A binder for this site on the FeS cluster biogenesis domain-containing protein of Bombilactobacillus mellifer faced a mixed chemical problem. Nonpolar side chains, which are best buried, lay among polar groups that need hydrogen-bonding partners once water is displaced.

Target sequence: MTGQLFFRPEVAQRIQKAQKPGCVLVLDFEDGSGPFNQQALSCSFDVNFSLLVVPVQSVTTAYPLVVTSNLGPVYTKNNTKLYLDSTIVFQQPPHTRTIRMQNDSGMISGNIPLRVIKTAAKPD

Starting nanobody sequence: EVQLVESGGGLVEAGGSLRLSCVASGLISSLFLMAWFRQVPGQEREFVSHIFWRGDYTYYADSVKGRFTISRDNAKNAMYLQMNELKPDDTAVYYCAAVRPGVYRLSDPDSYDFWGQGTQVTVSS

Folding the sequences together gives this model.
Amino acid sequence: MTGQLFFRPEVAQRIQKAQKPGCVLVLDFEDGSGPFNQQALSCSFDVNFSLLVVPVQSVTTAYPLVVTSNLGPVYTKNNTKLYLDSTIVFQQPPHTRTIRMQNDSGMISGNIPLRVIKTAAKPD
Amino acid sequence: EVQLVESGGGLVEAGGSLRLSCVASGLISSLFLMAWFRQVPGQEREFVSHIFWRGDYTYYADSVKGRFTISRDNAKNAMYLQMNELKPDDTAVYYCAAVRPGVYRLSDPDSYDFWGQGTQVTVSS
Repeated sequence: MTGQLFFRPEVAQRIQKAQKPGCVLVLDFEDGSGPFNQQALSCSFDVNFSLLVVPVQSVTTAYPLVVTSNLGPVYTKNNTKLYLDSTIVFQQPPHTRTIRMQNDSGMISGNIPLRVIKTAAKPD
Repeated sequence: EVQLVESGGGLVEAGGSLRLSCVASGLISSLFLMAWFRQVPGQEREFVSHIFWRGDYTYYADSVKGRFTISRDNAKNAMYLQMNELKPDDTAVYYCAAVRPGVYRLSDPDSYDFWGQGTQVTVSS
């Protein structure tokens, strides 16, 4: 497996500012499952992933894969592997707060949320 | 090629503590992270903990959270597992493992590229 995640500096800065002792980075495939499922994500075709900063004790068997990145390990779901044939790049276009996600095949999502989860994830 | 050598195993009473070491040699600059697994005879190797080789990211299996602490000393190319509040259920051969950059499955021993020979930990009650 050779796929990786790469966070461009502007995105990396946002993630690093959100990081705390005891938290880890999760790339959550928004398929309606898992402990961090967000109820409000129902109608956007551009939002199929989220970047999460979560307490490590909240990471469950829902995230069995670990992917290398320039910010360290990122925990993710099995289905993310579909996009990992090449490096996934996360970037914030100029003059926006949006995070774009793409690989060699093109754009995966034009805008993904970065969420900081302060409390334990919802029960599965 | 990377070689991993564990040490620090032994016999300890329940409630006691033990510190395991794993020293890496060879092409260690190619490593992404290192991990501890453990194995009871007749069972599959069980994930215990991992640590990112170049940062502070750590992760623990539920069964050891709060009792075990993984750490590293990059000057010595070493990883450590501090095991506190040991229980008889912690009795196992403990293995050091490592992986190159890429994608790996956390709990699947087959995802890890390099392995040590193991060190026995026995916890008596």

Every structure and effect described here was computed, and none was measured. Residues are numbered sequentially along each chain, without an antibody numbering scheme. Initially, the nanobody's CDR3 loop ran along the target's Pro64 to Thr68, while CDR1 and CDR2 gathered around the target's Pro73.

## Mutant 1: positions 57 and 104

With serine in place of Tyr57 (CDR2) and proline in place of Tyr104 (CDR3), predicted binding fell far below that of the starting design. No reliable pose emerged. Tyr57 had contacted the target's Gln19 and Pro73, and Tyr104 had paired backbones with its Val66. Proline lacks an amide hydrogen and may have disrupted that pairing, although the changes were not separated.

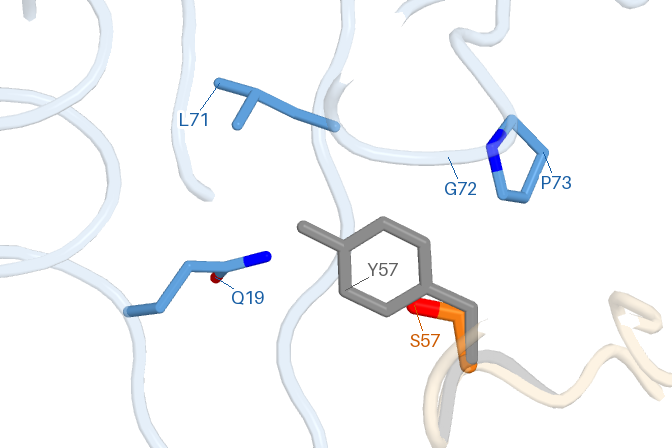
Serine in place of Tyr57, overlaid on the earlier pose near target Gln19 and Pro73, with old side chain gray, new orange and target residues blue. The close-ups each come from a single predicted structure, whose polar contacts are dashed; the description keeps to bonds found in a majority of the models.

## Mutant 2: position 105

The binder with tyrosine in place of Arg105 (CDR3) was predicted to stick better, and the change was kept. Arginine had packed against the target's Leu65 and hydrogen-bonded to its Asn78. Tyrosine preserved both interactions, added packing against Pro64 and Asn78, and hydrogen-bonded to Lys81. A neutral ring with a polar tip probably suited this lysine-flanked patch better than a positive charge.

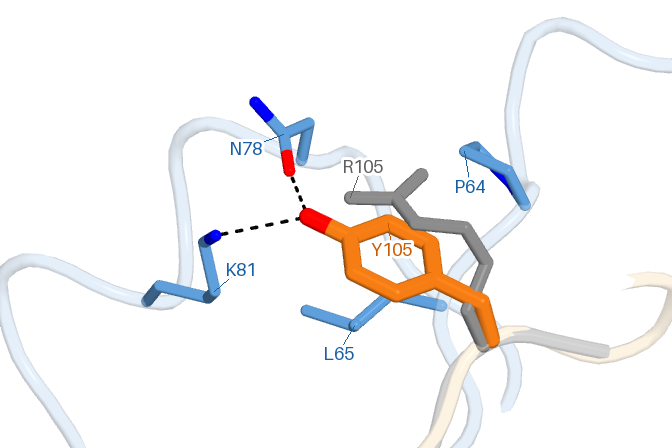
Tyrosine in place of Arg105, with target Pro64, Leu65, Asn78 and Lys81.

## Mutant 3: position 103

With tyrosine in place of Val103 (CDR3), the modelled complex was more stable, so this became the best design so far. Valine had touched the target's Leu65, Val67 and Leu84. The larger ring also reached Met1 and Lys81, presumably burying more nonpolar surface.

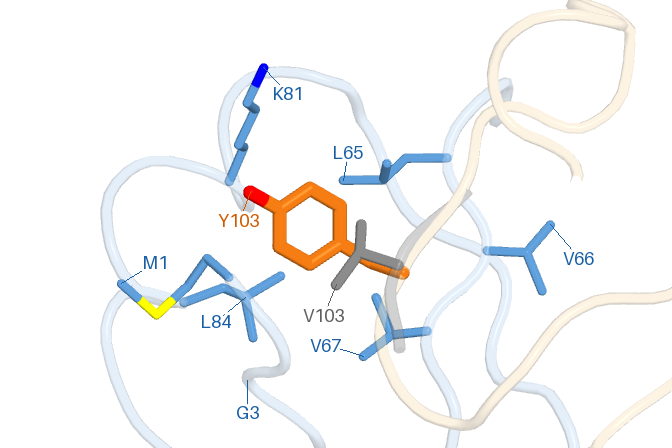
Tyrosine in place of Val103, with target Met1, Leu65, Val67, Lys81 and Leu84.

## Mutant 4: positions 33 and 103

The mutant with asparagine in place of Leu33 (CDR1) and glutamine in place of Tyr103 was predicted to perform far worse than the best design so far. Its pose was uncertain. Leu33 had rested on the target's Pro73, and Tyr103 on the patch around Val67. Either polar amide may have been a poor partner for these greasy surfaces.

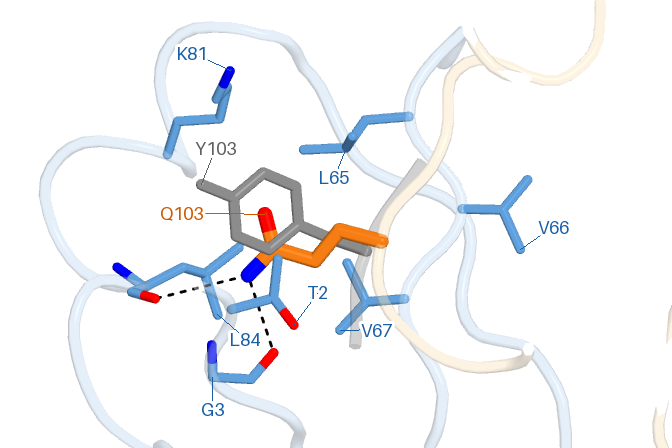
Glutamine in place of Tyr103, with target Leu65, Val67, Lys81 and Leu84.

## Mutant 5: positions 103 and 105

With valine in place of Tyr103 and isoleucine in place of Tyr105, the binder was expected to bind much more weakly. Valine gave up the target's Met1 and Lys81, while isoleucine lost Asn78 and only grazed Pro64 and Leu65. These branched side chains apparently lacked the necessary reach, and neither could form a hydrogen bond.

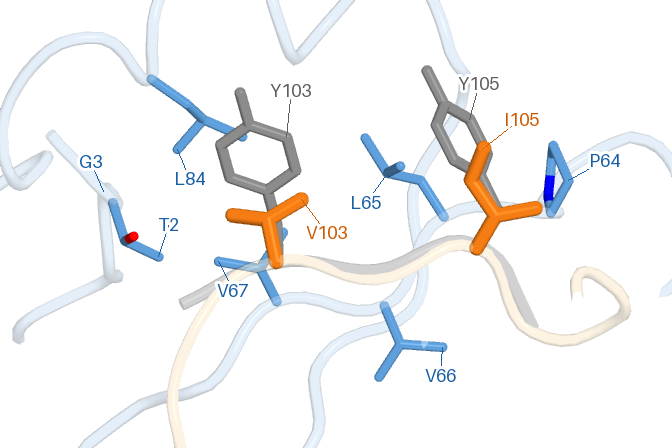
Valine in place of Tyr103 and isoleucine in place of Tyr105, with target Pro64, Leu65, Val67 and Leu84.

## Mutant 6: positions 33 and 59

Lysine in place of Leu33 and tryptophan in place of Tyr59 (CDR2) sent predicted binding sharply downward. The binder could not be placed with confidence. Tyr59 had packed against the target's Val56, Val59 and Tyr75 and hydrogen-bonded to the Val59 backbone. Losing its hydroxyl, adding bulk or putting a charge beside the target's Pro73 could each have contributed.

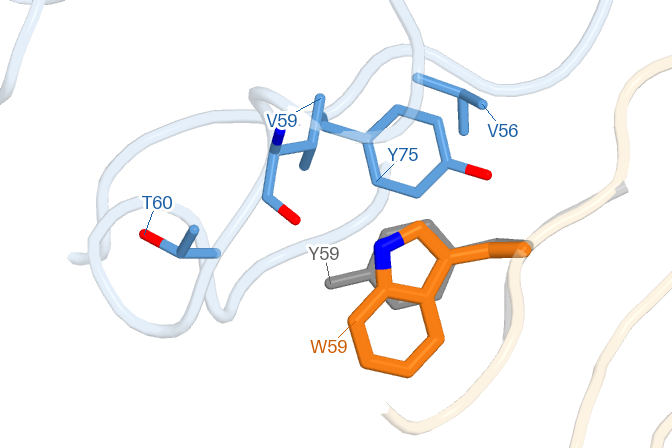
Tryptophan in place of Tyr59, overlaid on the earlier pose near target Val56, Val59 and Tyr75.

## Mutant 7: positions 103 and 104

The binder bearing leucine in place of Tyr103 and lysine in place of Tyr104 was predicted to stick far less well. No dependable pose was found. Leucine may have covered less of the target's Val67 patch, and lysine may have packed poorly against its Val66.

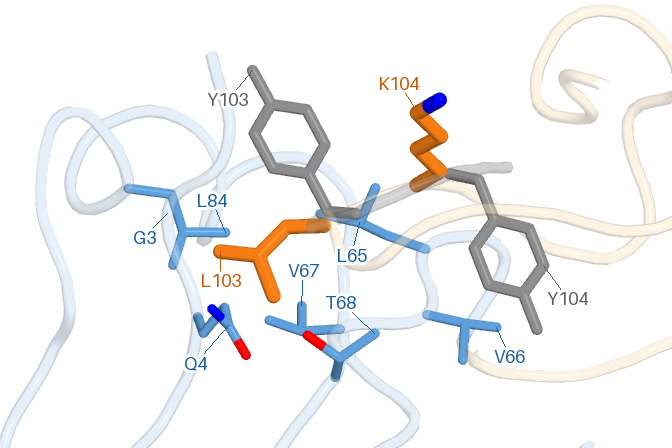
Leucine in place of Tyr103 and lysine in place of Tyr104, overlaid on the earlier pose near target Val66 and Val67.

## Mutant 8: position 106

With phenylalanine in place of Leu106 (CDR3), the computed complex was less stable. The backbone bond to the target's Pro64 survived, and packing spread from Val66 to Pro64 and Tyr75. Elsewhere, the binder's Phe32 gained the target's Val67, while its Tyr59 lost the target's Val56. The ring may have nudged the binder out of position despite making more local contact.

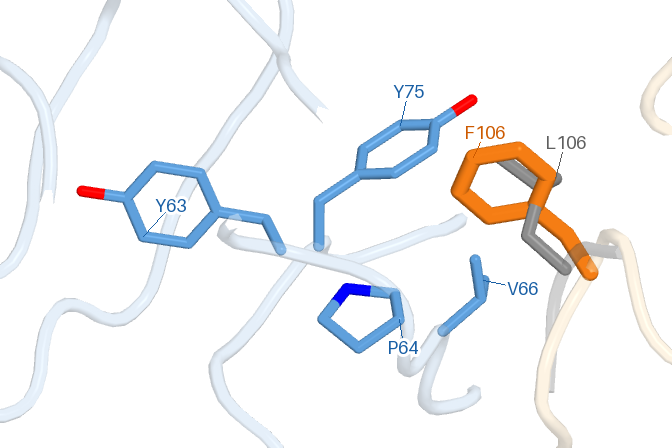
Phenylalanine in place of Leu106, with target Pro64, Val66 and Tyr75.

## Mutant 9: positions 102 and 105

The mutant with leucine in place of Gly102 (CDR3) and phenylalanine in place of Tyr105 performed far worse in the prediction. Its placement was unresolved. Gly102 had paired backbones with the target's Thr68, where a side chain might intrude, and phenylalanine lacked a hydroxyl to offer the target's Asn78. Either could have mattered.

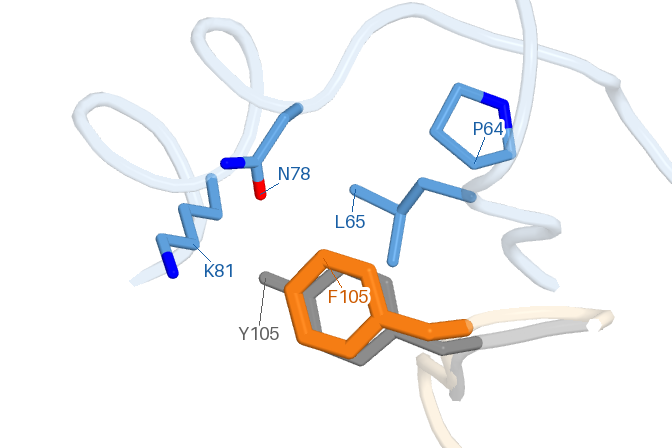
Phenylalanine in place of Tyr105, with target Pro64, Leu65, Asn78 and Lys81.

## Mutant 10: positions 32 and 104

With tyrosine in place of Phe32 (CDR1) and phenylalanine in place of Tyr104, the binder was predicted to bind more strongly, and both changes were carried forward. Tyr32 still packed against the target's Thr68, Gly72 and Pro73, but now also hydrogen-bonded to the backbone of Ser69 and Gly72. Phe104 retained the pairing and packing with the target's Val66. The new bonds offered a plausible explanation, but neither change was tried alone.

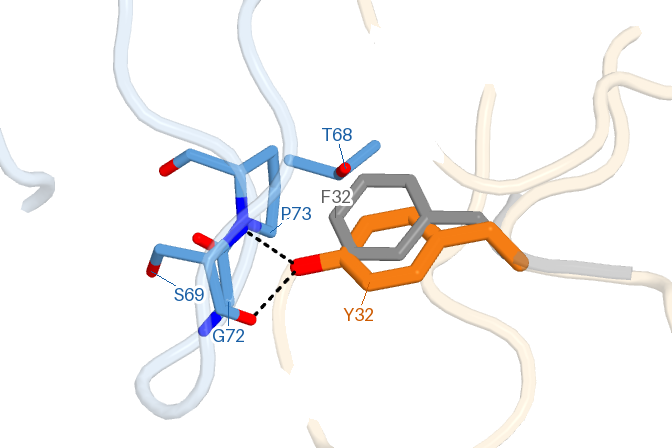
Tyrosine in place of Phe32, with target Thr68, Ser69, Gly72 and Pro73.

## Mutant 11: position 100

Lysine in place of Arg100 (CDR3) left modelled binding essentially level, and arginine stayed. Both positively charged residues merely brushed the target's Thr68, so the exchange probably altered little.

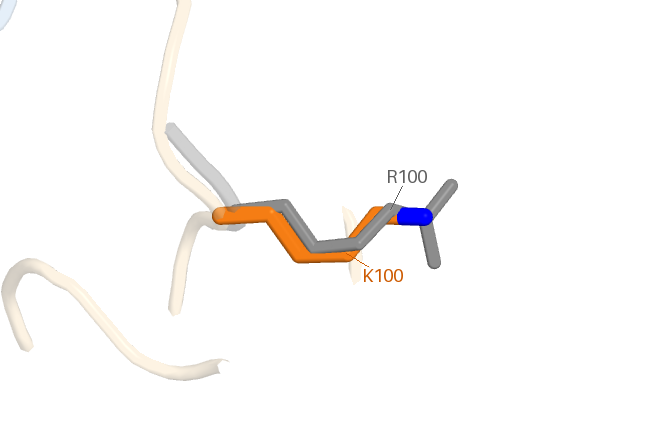
Lysine in place of Arg100, with no target residue near enough to draw.

## Mutant 12: position 102

The binder with arginine in place of Gly102 was expected to stick far less well than the best design so far. Its backbone still hydrogen-bonded to the target's Thr68, but the backbone-to-backbone pairing was gone. As with leucine earlier, the result suggested a need for glycine's small size or flexibility.

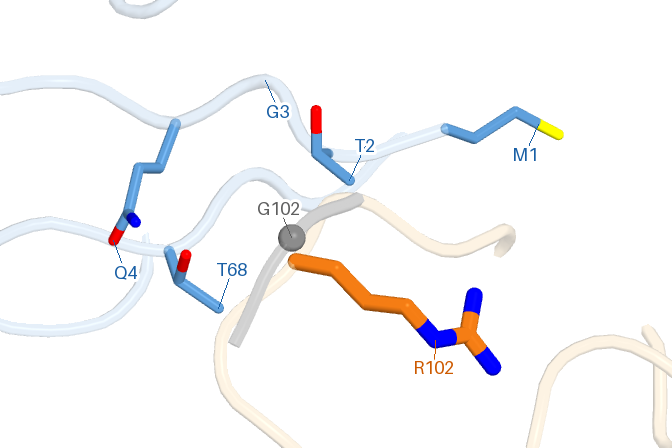
Arginine in place of Gly102, with target Met1, Gln4 and Thr68.

## Mutant 13: positions 54 and 55

With serine in place of Arg54 and proline in place of Gly55 (both CDR2), the predicted complex was much less stable. Neither position made lasting contact before or after. However, the binder's Leu33 lost the target's Pro73, and its Tyr59 lost the bond to the target's Val59 backbone, suggesting an indirect effect through loop shape.

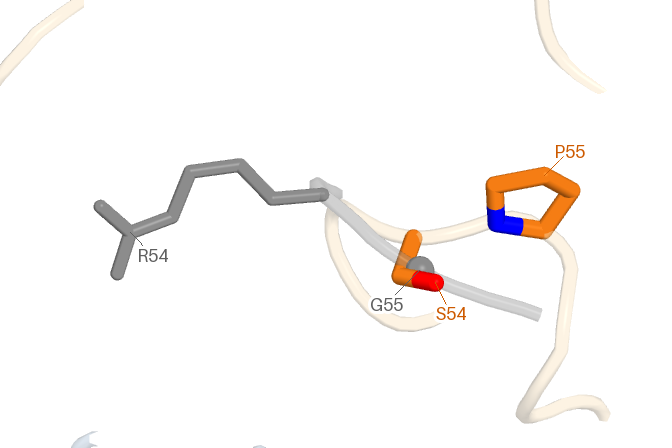
Serine in place of Arg54 and proline in place of Gly55, with the old binder overlaid on the new pose and no target residue near enough to draw.

## Mutant 14: position 55

The mutant with only proline in place of Gly55 also performed far worse in the model. Proline skimmed the target's Leu71, Gly72 and Pro73. The binder's Phe52 traded the target's Gly72 for Val66, while Leu33 and Tyr59 lost the target's Pro73 and Val56, respectively. Proline alone thus sufficed for a large loss, probably because its rigid backbone distorted CDR2.

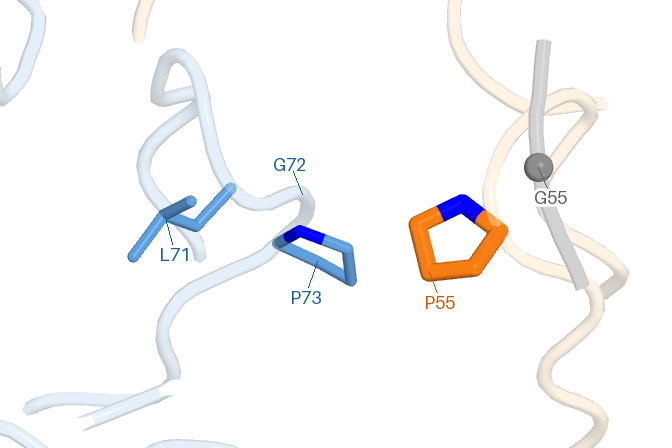
Proline in place of Gly55, with target Leu71, Gly72 and Pro73.

## Mutant 15: positions 52 and 57

With serine in place of Phe52 (CDR2) and asparagine in place of Tyr57, the binder was predicted to bind more strongly, and both changes were kept. Each smaller residue still touched the target's Pro73 but lost Gly72, and Tyr57's hydrogen bonds to the target's Gln19 and Leu71 backbone disappeared. The contacts did not explain the gain, nor could it be assigned to either change.

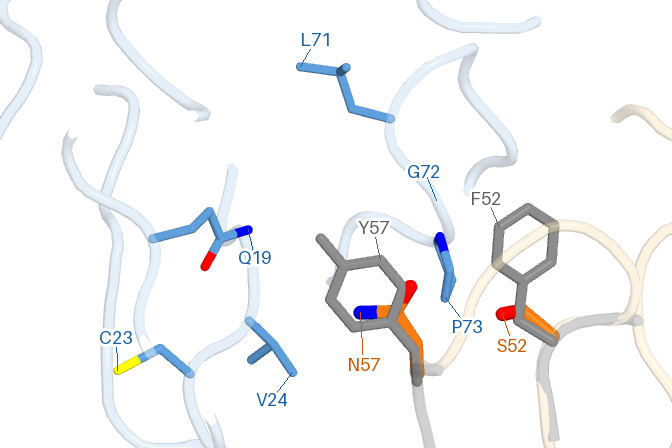
Serine in place of Phe52 and asparagine in place of Tyr57, with target Gln19, Leu71, Gly72 and Pro73.

## The resulting design and its interface

Mutant 15 was the best overall, with a confidently modelled interface and far better predicted binding than the start. It carried the new residues Tyr32, Ser52, Asn57, Tyr103, Phe104 and Tyr105.

Final sequence: EVQLVESGGGLVEAGGSLRLSCVASGLISSLYLMAWFRQVPGQEREFVSHISWRGDNTYYADSVKGRFTISRDNAKNAMYLQMNELKPDDTAVYYCAAVRPGYFYLSDPDSYDFWGQGTQVTVSS

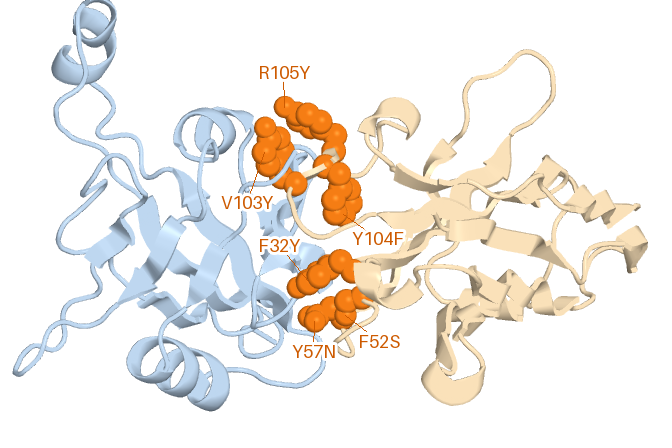
The final complex, with target pale blue, binder pale orange and side chains differing from the start as orange spheres.

The predictions favored a CDR3 that paired backbones with the target's Thr68, Val66 and Pro64 through glycine at 102, an aromatic residue at 104 and leucine at 106. They favored tyrosine at 103 to cover the nonpolar patch around the target's Val67, and at 105 to combine packing with hydrogen bonds near its Asn78 and Lys81.

Around the target's Pro73, the preferred design offered Tyr32, with its bonds to the target backbone, nonpolar Leu33, and small polar residues at 52 and 57. The binder's Tyr59 engaged the target's Val56 and Val59, while His50, never varied, hydrogen-bonded to the target's Tyr75.

The predictions argued against arginine at 102, proline at 55 and phenylalanine at 106. Less conclusively, since these came in paired changes, they disfavored polar residues at 33, tryptophan at 59, leucine at 102, proline or lysine at 104, and giving up the tyrosines at 103 and 105.